Q: The target is the HTH-type transcriptional regulator ImmR from Oceanobacillus.

Target sequence: MKILSQRLREAREKAGLKQIEASKLLGISNGTLSGYEREYRDPDTDTLHKMANLYGVSVDWLLGKSMSPSTKDTSRPEPMSEQDTLMFRNWKRMTEDEKEEALNVIQYILYRKKTNNGNANQND

Starting minibinder sequence: SNMTREEQIKWLKMRAAVLEMMLGNVEALIKKRGTAASPELREFAAELRQRIKRTKARIAELEQ

This is the structural model for those sequences.
């Protein structure tokens, strides 16, 4: 049935991407992407992985094996830490006040570390 | 709260350093993903650059 094509379209729209934007980012034609979303074509495994990564969802969810689109349980290697990845994905959804508070918390932690390192730096 | 001018400058310099660290991580990810990097990731980098610019402008204002 069409769970994959439906979820590909849903994920693209929730990521805020037009088909032409997503196709450029995926390195495929707009017609090819449209075909995936209308079930005229099947993406291969590599393309499916690229789509999941681009849209911020799991391959398992796209294939109907998971009830949650979340990528929290992915085991693929990331160039960023898991903490940096989670902050990036949530940042877009945050209000300006929430963004300011997040930055304040990070700064406070780093300020505290600088103060503790200065105190701990004694000759023995 | 009741921070002195010098304390405000120090706090803002730490803000700039945090933002620059975040931007460096995001730019490295964009470079590694190439054409697979999402527009959200590029928008995040652009927002960080704007925040750094505003933070540095505020520091310069206070240092006058």
């Amino acid at each position: 049935m069409k769970i994959l094509s439906q979820r590909l379209r849903e994920a693209r729209e929730k990521a805020g991407l037009k088909q032409i934007e997503a196709s450029k980012l995926l390195g495929i034609s707009n017609g090819t992407l449209s075909g995936y979303e209308r079930e005229y074509r099947d993406p291969d495994t590599d393309t499916l992985h690229k789509m999941a990564n681009l849209y911020g969802v799991s391959v398992d969810w796209l294939l109907g094996k998971s009830m949650s689109p979340s990528t929290k349980d992915t085991s693929r290697p990331e160039p960023m830490s898991e903490q940096d990845t989670l902050m990036f994905r949530n940042w877009k959804r945050m209000t300006e006040d929430e963004k300011e508070e997040a930055l304040n918390v990070i700064q406070y932690i780093l300020y505290r570390k600088k103060t503790n390192n200065g105190n701990a730096n004694q000759n023995d | 709260s009741n921070m002195t001018r010098e304390e405000q400058i120090k706090w803002l310099k730490m803000r700039a350093a945090v933002l620059e660290m975040m931007l460096g991580n995001v730019e490295a990810l964009i470079k590694k993903r190439g054409t697979a990097a999402s527009p959200e990731l590029r928008e995040f980098a652009a927002e960080l650059r704007q925040r750094i610019k505003r933070t540095k402008a505020r520091i310069a204002e206070l240092e006058q």

All structures and binding effects here are computed, and only experiments could confirm them.

The first round is R33L, in helix 1 of a binder with no reliable pose to read contacts from. Does it undermine the starting design?

A: No, it is predicted to keep pace. The pose remains uncertain, and the start stays as the template, meaning the best design so far.

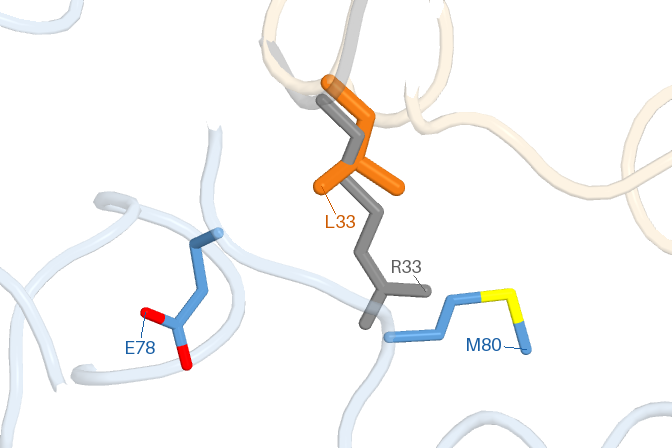
R33L with target E78 and M80, showing the old side chain in gray, the new one in orange and target residues in blue. Here and below, any dashes link polar atoms that lie close in one sampled model; a bond that most other predictions lack is treated as absent in the text.

Q: Binder M14, also in helix 1, has no dependable contacts either. In what direction, if any, would M14Q move binding?

A: Upward, by prediction, so this becomes the template. The binder now has a defined pose, with Q14 hydrogen bonding to target Q107 and resting against Q107 and Y111. Its amide probably supplies a polar anchor that methionine cannot.

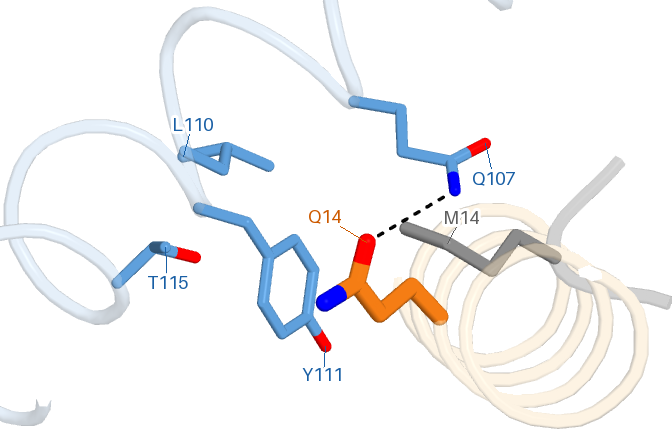
M14Q with target Q107, L110, Y111 and T115.

Q: Binder M21 in helix 1 lies against target L110, and loop residue A36 grazes target M80 and D84. What do M21I and A36L do to the interaction?

A: Nothing notable; the predicted interaction holds, and the template stays. The pose shifts: I21 has no stable partner, L36 meets target L54, and binder V18 trades target I106 for Y111. Gains and losses may cancel.

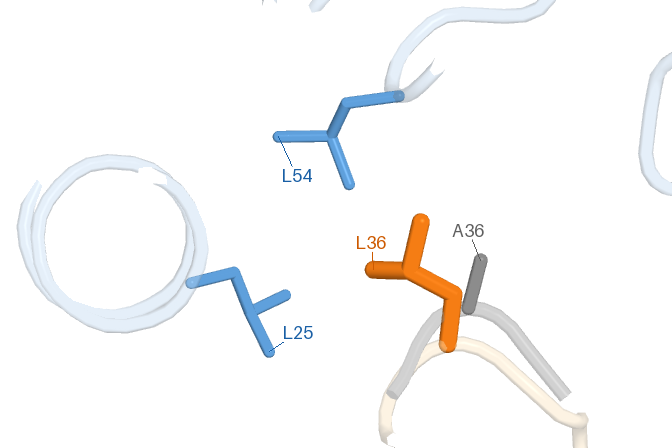
A36L with target L25 and L54.

Q: Binder L19 in helix 1 touches target L103, and F44 in helix 2 meets target F88 and W91. Do L19I and F44D favor binding or disfavor it?

A: The prediction disfavors the pair, and no reliable pose remains. A charge against two aromatic rings is plausibly costly, though L19I may contribute.

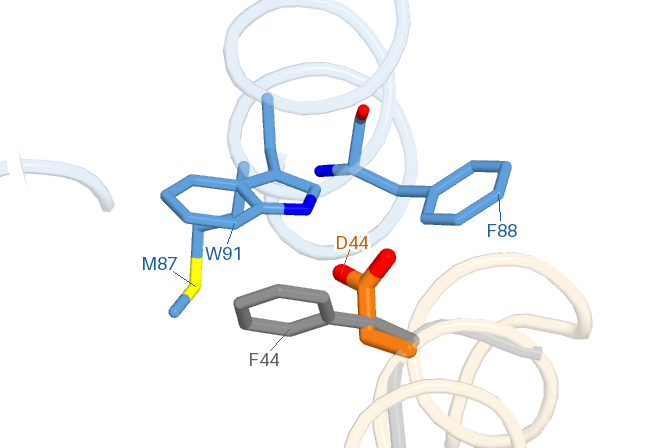
F44D with target M87, F88 and W91.

Q: In helix 2, binder E47 packs against and hydrogen bonds to target W91, and forms a salt bridge with target K99 near the like-charged E96. Would E47Y hurt the grip?

A: Yes, it is expected to weaken binding, and the pose becomes uncertain. Tyrosine cannot keep the salt bridge, which suggests the acid is worth any repulsion from target E96.

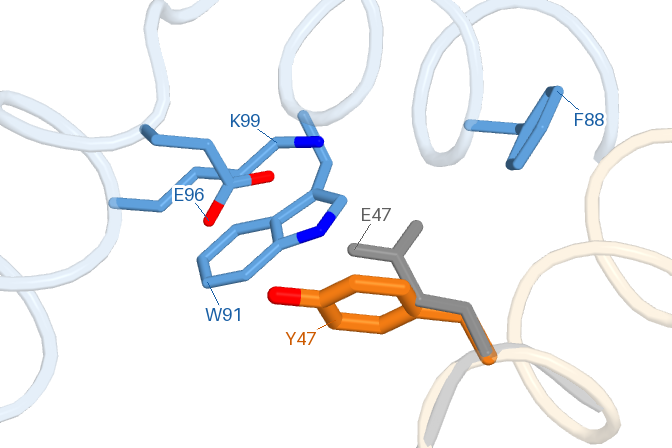
E47Y with target F88, W91, E96 and K99.

Q: Binder V18 in helix 1 sits on target I106 and Q107. In the loop, A36 brushes target M80, and both it and A37 brush target D84. R51 in helix 2 pairs with target E96, near the like-charged K99. How do V18Q, A36H, A37K and R51N alter recognition?

A: Predicted recognition worsens sharply, leaving no trustworthy pose. Losing a hydrophobic contact and a salt bridge could explain it, but the four swaps cannot be separated.

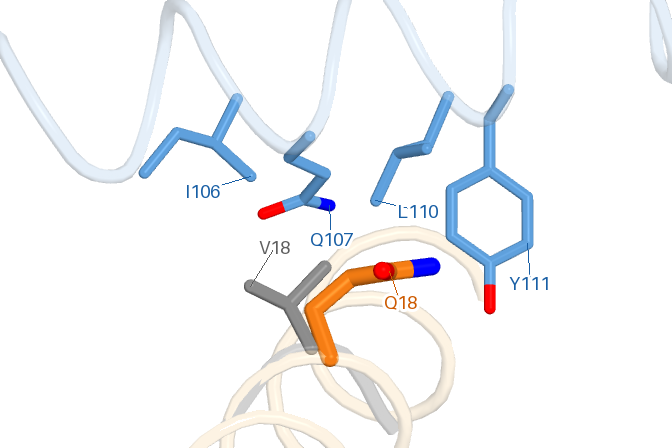
V18Q with target I106, Q107, L110 and Y111.

Q: Binder Q14 holds target Q107 and Y111. Its neighbor R15 forms a salt bridge with target E100, touches L103 and hydrogen bonds to N104 and Q107. Do Q14L and R15M undermine what the template does well?

A: Yes, predicted binding falls steeply, and the binder cannot be placed with confidence. Two nonpolar side chains probably dismantle the polar network, with each one's share unknown.

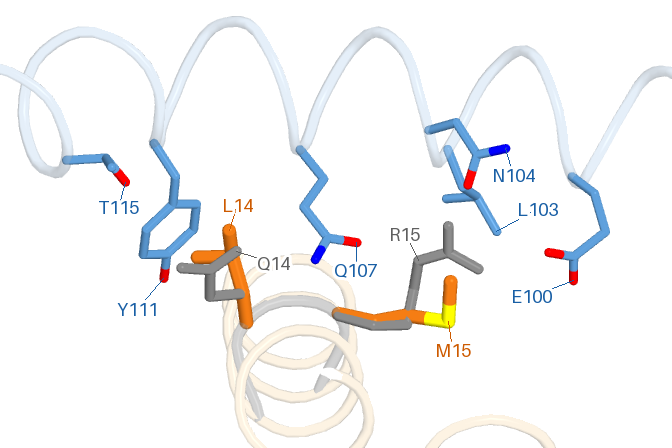
R15M and Q14L with target E100, L103, N104, Q107 and Y111.

Q: Binder R33 now leans on target M80 and forms a salt bridge with D84. Which way, if any, would R33H move binding?

A: Upward in the predictions, and it joins the template. H33 keeps target M80 and hydrogen bonds to D84. The pose shifts, bringing binder L29 onto target D84 and binder L41 onto target M80, so the shorter side chain may allow closer seating.

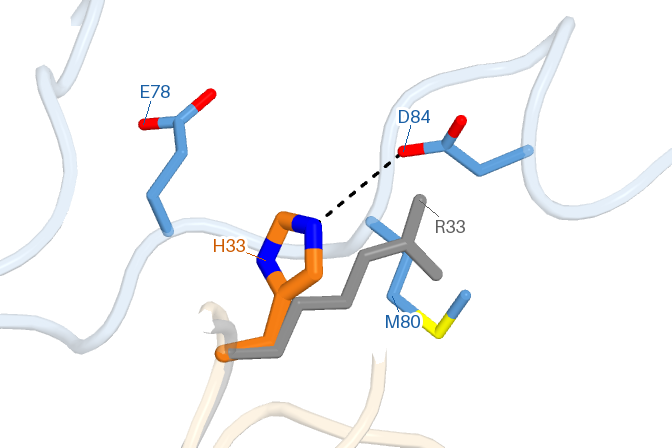
R33H with target E78, M80 and D84.

Q: Binder A36 now skims target P77, E78 and M80. What does A36W do to the interaction?

A: Nothing notable is predicted, so alanine stays. Tryptophan lies along target P77, E78 and P79, but extra contact with this loop apparently adds little.

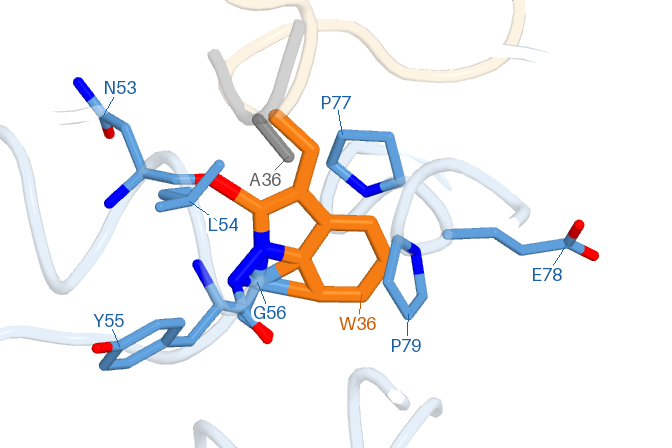
A36W with target residues including P77, E78 and P79.

Q: In helix 1, binder M22 rests on target L103, while K32 has no lasting contact. Do M22L and K32F favor binding?

A: They are predicted to disfavor it. The pose moves, L22 only grazes target L103 and I106, and F32 finds no stable partner. Branched leucine may lack methionine's reach, though K32F could also matter.

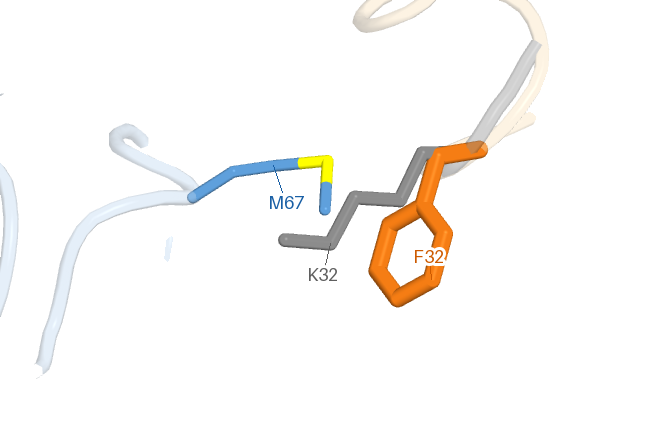
K32F with target M67.

Q: Binder L41 in helix 2 touches target M80. Would L41F hurt the grip?

A: No, modelled binding holds steady, and the template keeps leucine. The ring reaches target F88 as well as M80, so extra bulk seems tolerated but unrewarded.

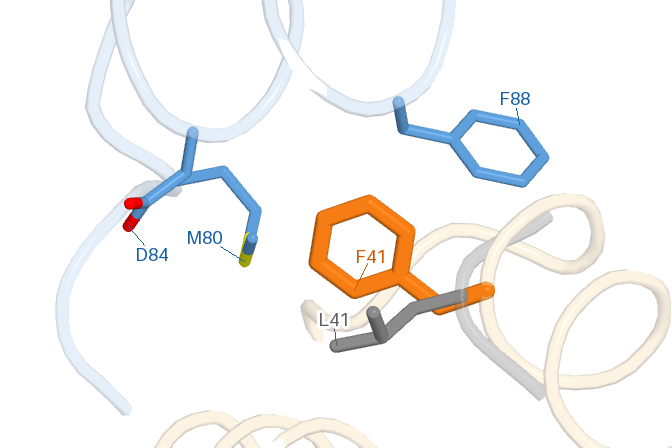
L41F with target M80, D84 and F88.

Q: Binder Q14 hydrogen bonds to target Q107 and rests on Y111, while loop residue A37 brushes target M80. How do Q14S and A37I alter recognition?

A: Computed recognition worsens. S14 hardly reaches target Q107, and I37 has no steady partner. Binder M21 and M22 lose target L110 and L103, although binder R15, L29 and R51 gain contacts. Serine is probably too short to replace glutamine, but its effect is not isolated.

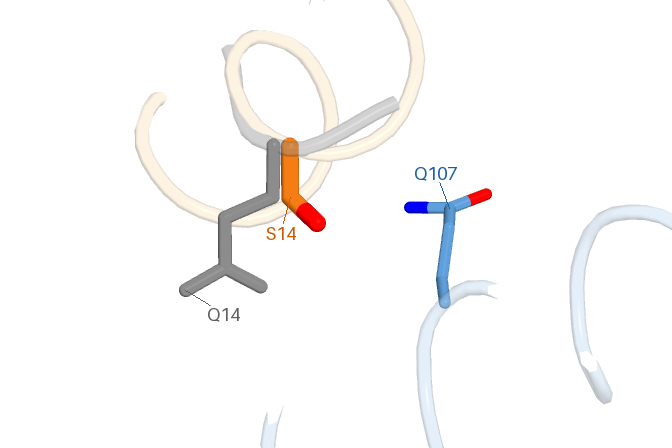
Q14S with target Q107.

Q: Binder V26 in helix 1 has no regular contact, and loop residue S38 just reaches target M80. Do V26A and S38P undermine the template?

A: No, they are predicted to build on it, and both carry forward. P38 nestles against target M80 and F88, binder R51 gains target W91, and A26 has no steady contact. Proline may stiffen the loop while adding nonpolar surface, though the smaller alanine could help too.

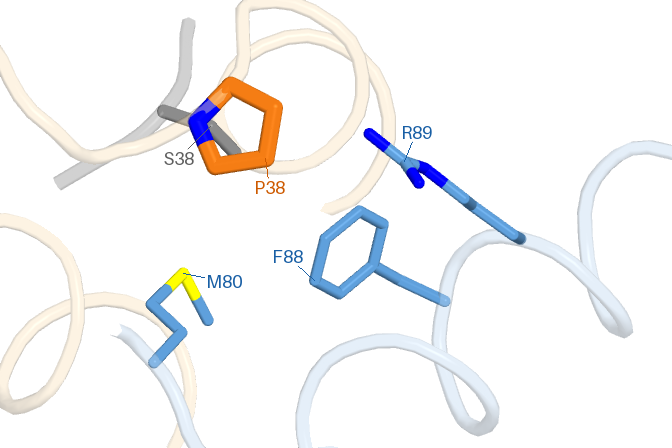
S38P with target M80, F88 and R89.

Q: Binder W11 in helix 1 meets target Q107 through packing and a backbone hydrogen bond, and Q14 holds target Q107 and Y111. Where would W11R and Q14M move binding?

A: Downward, by prediction. R11 touches target N121 instead, and M14 keeps only target Y111. Both let go of target Q107, a likely cause that agrees with the earlier gain from M14Q.

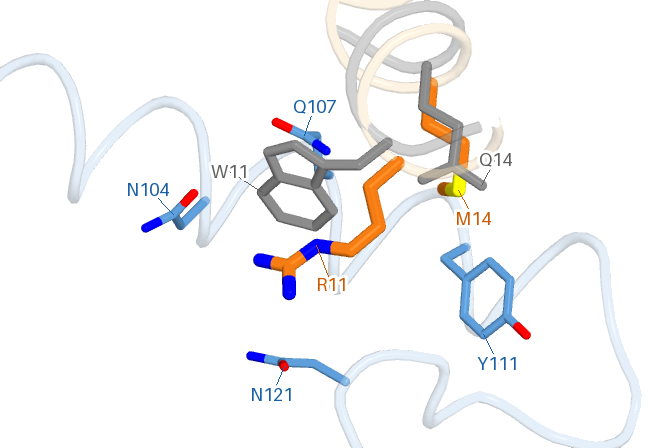
W11R and Q14M with target N104, Q107, Y111 and N121.

Q: Binder R15 engages target E100, L103, N104 and Q107, and binder M22 also rests on that leucine. What do R15Y and M22Y do to the interaction?

A: They greatly loosen the predicted interaction, and no dependable pose emerges. Two bulky rings may crowd target L103, though either swap could dominate.

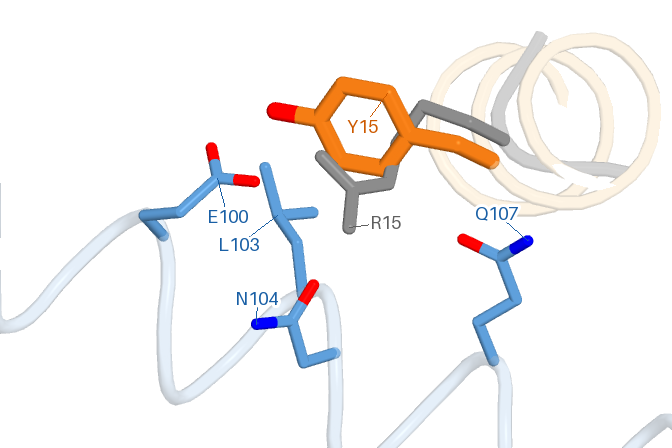
R15Y with target E100, L103, N104 and Q107.

Q: Binder F44 lies against target F88 and W91. Does F44L favor binding or disfavor it?

A: It disfavors binding in the model. Leucine still touches both rings, and binder W11 gains target N104, so the contacts alone do not explain the drop. An aromatic face may simply fit those rings better.

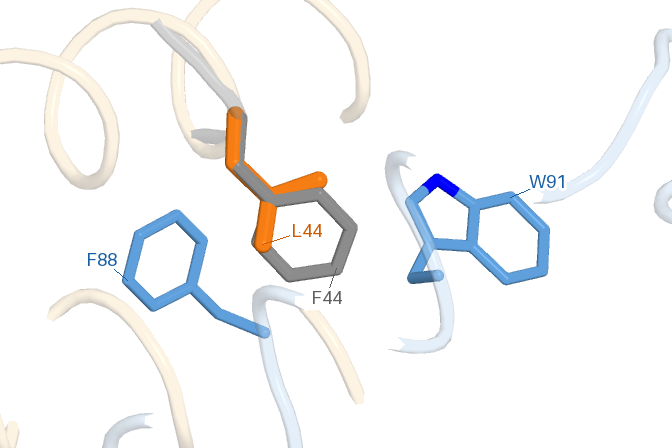
F44L with target F88 and W91.

Q: In binder helix 1, E20 has no stable contact and L29 touches target M80 and D84. In helix 2, L41 now meets target M80 and F88, and F44 meets target F88 and W91. Would E20M, L29K, L41A and F44Y hurt the grip?

A: No, they are expected to improve it, and all four enter the template. K29 forms a salt bridge with target D84, A41 keeps target F88, Y44 adds target M87 to both rings, and M20 has no steady partner. Binder E40 gains a salt bridge with target R89, while binder P38 and R51 lose target F88 and W91, respectively. The new charge pairs and broader aromatic packing probably help, but no single swap can take the credit.

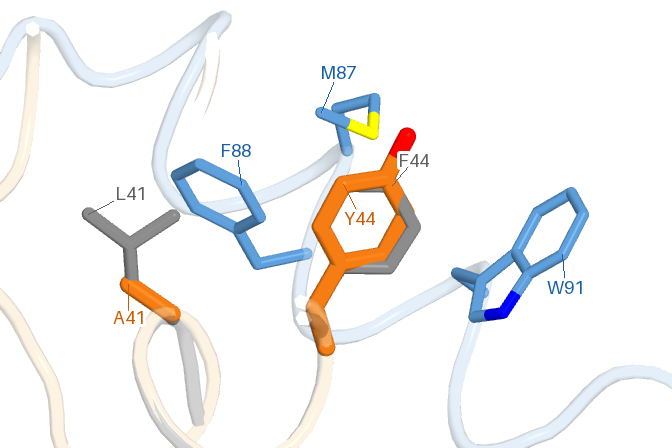
F44Y and L41A with target M87, F88 and W91.

Q: Binder R15 still pairs with target E100, touches L103 and hydrogen bonds to N104 and Q107. How does R15H alter recognition?

A: Predicted recognition is essentially unchanged, so arginine stays. Histidine retains the packing with target L103 and the hydrogen bond to Q107, suggesting that the links to target E100 and N104 are dispensable here.

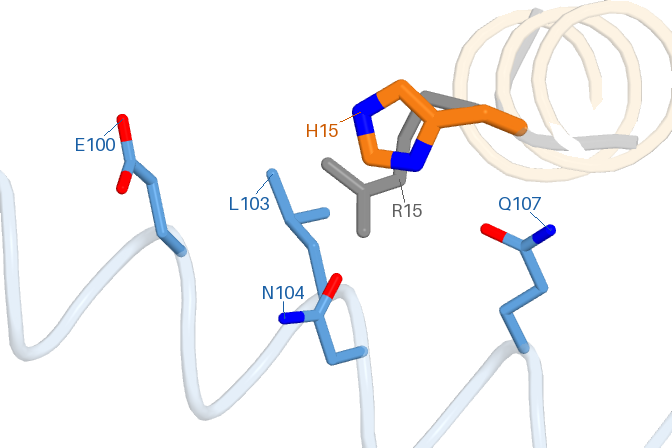
R15H with target E100, L103, N104 and Q107.

Q: Binder A36 now rests on target P77. Does A36S undermine the template?

A: No, it keeps pace in the predictions, and alanine remains. Serine only skims target P77, E78 and P79, which again suggests a permissive position.

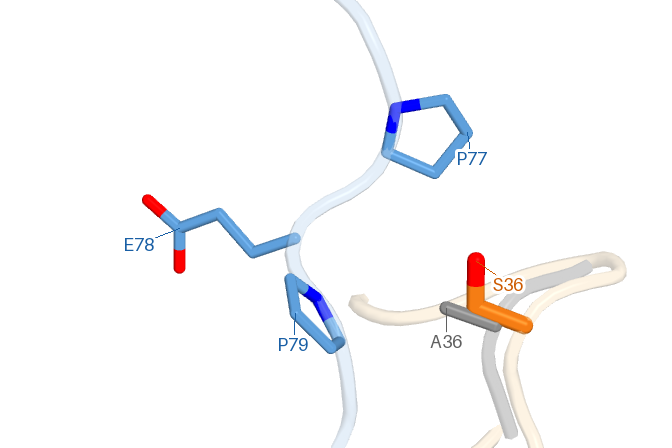
A36S with target P77, E78 and P79.

Q: Which design ranks best overall?

A: The template carrying M14Q, E20M, V26A, L29K, R33H, S38P, L41A and F44Y. It has a confidently modelled interface and is predicted to bind far better than the start.

Its sequence: SNMTREEQIKWLKQRAAVLMMMLGNAEAKIKKHGTAAPPEAREYAAELRQRIKRTKARIAELEQ

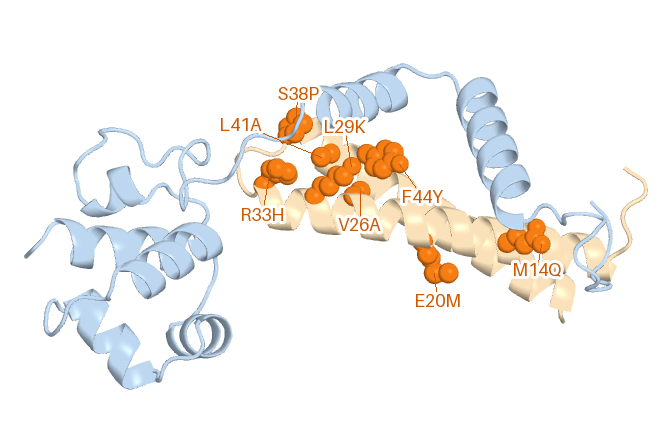
The final complex, with the target pale blue, the binder pale orange and side chains that differ from the start as orange spheres.

Q: What does this target want from a binder?

A: On binder helix 1, the predictions favor glutamine at 14 and arginine or histidine at 15, hydrogen bonding to target Q107, with binder W11 alongside. Nonpolar residues at 18, 19, 21 and 22 cover target L103, I106 and L110.

On helix 2, they favor an aromatic ring at 44 against target F88 and W91, and glutamate at 47 for target W91 and K99. Binder K29, E40, E43 and R51 complement target D84, R89, K92 and E96, respectively, though none is tested alone. Near target M80, they favor histidine at 33 and, together with alanine at 26, proline at 38.

Binder positions 36 and 41 appear tolerant. The predictions argue against losing the amide at 14, the ring at 44 or the acid at 47 and, less certainly because the swaps come in groups, against a polar residue at 18 or tyrosines at 15 and 22.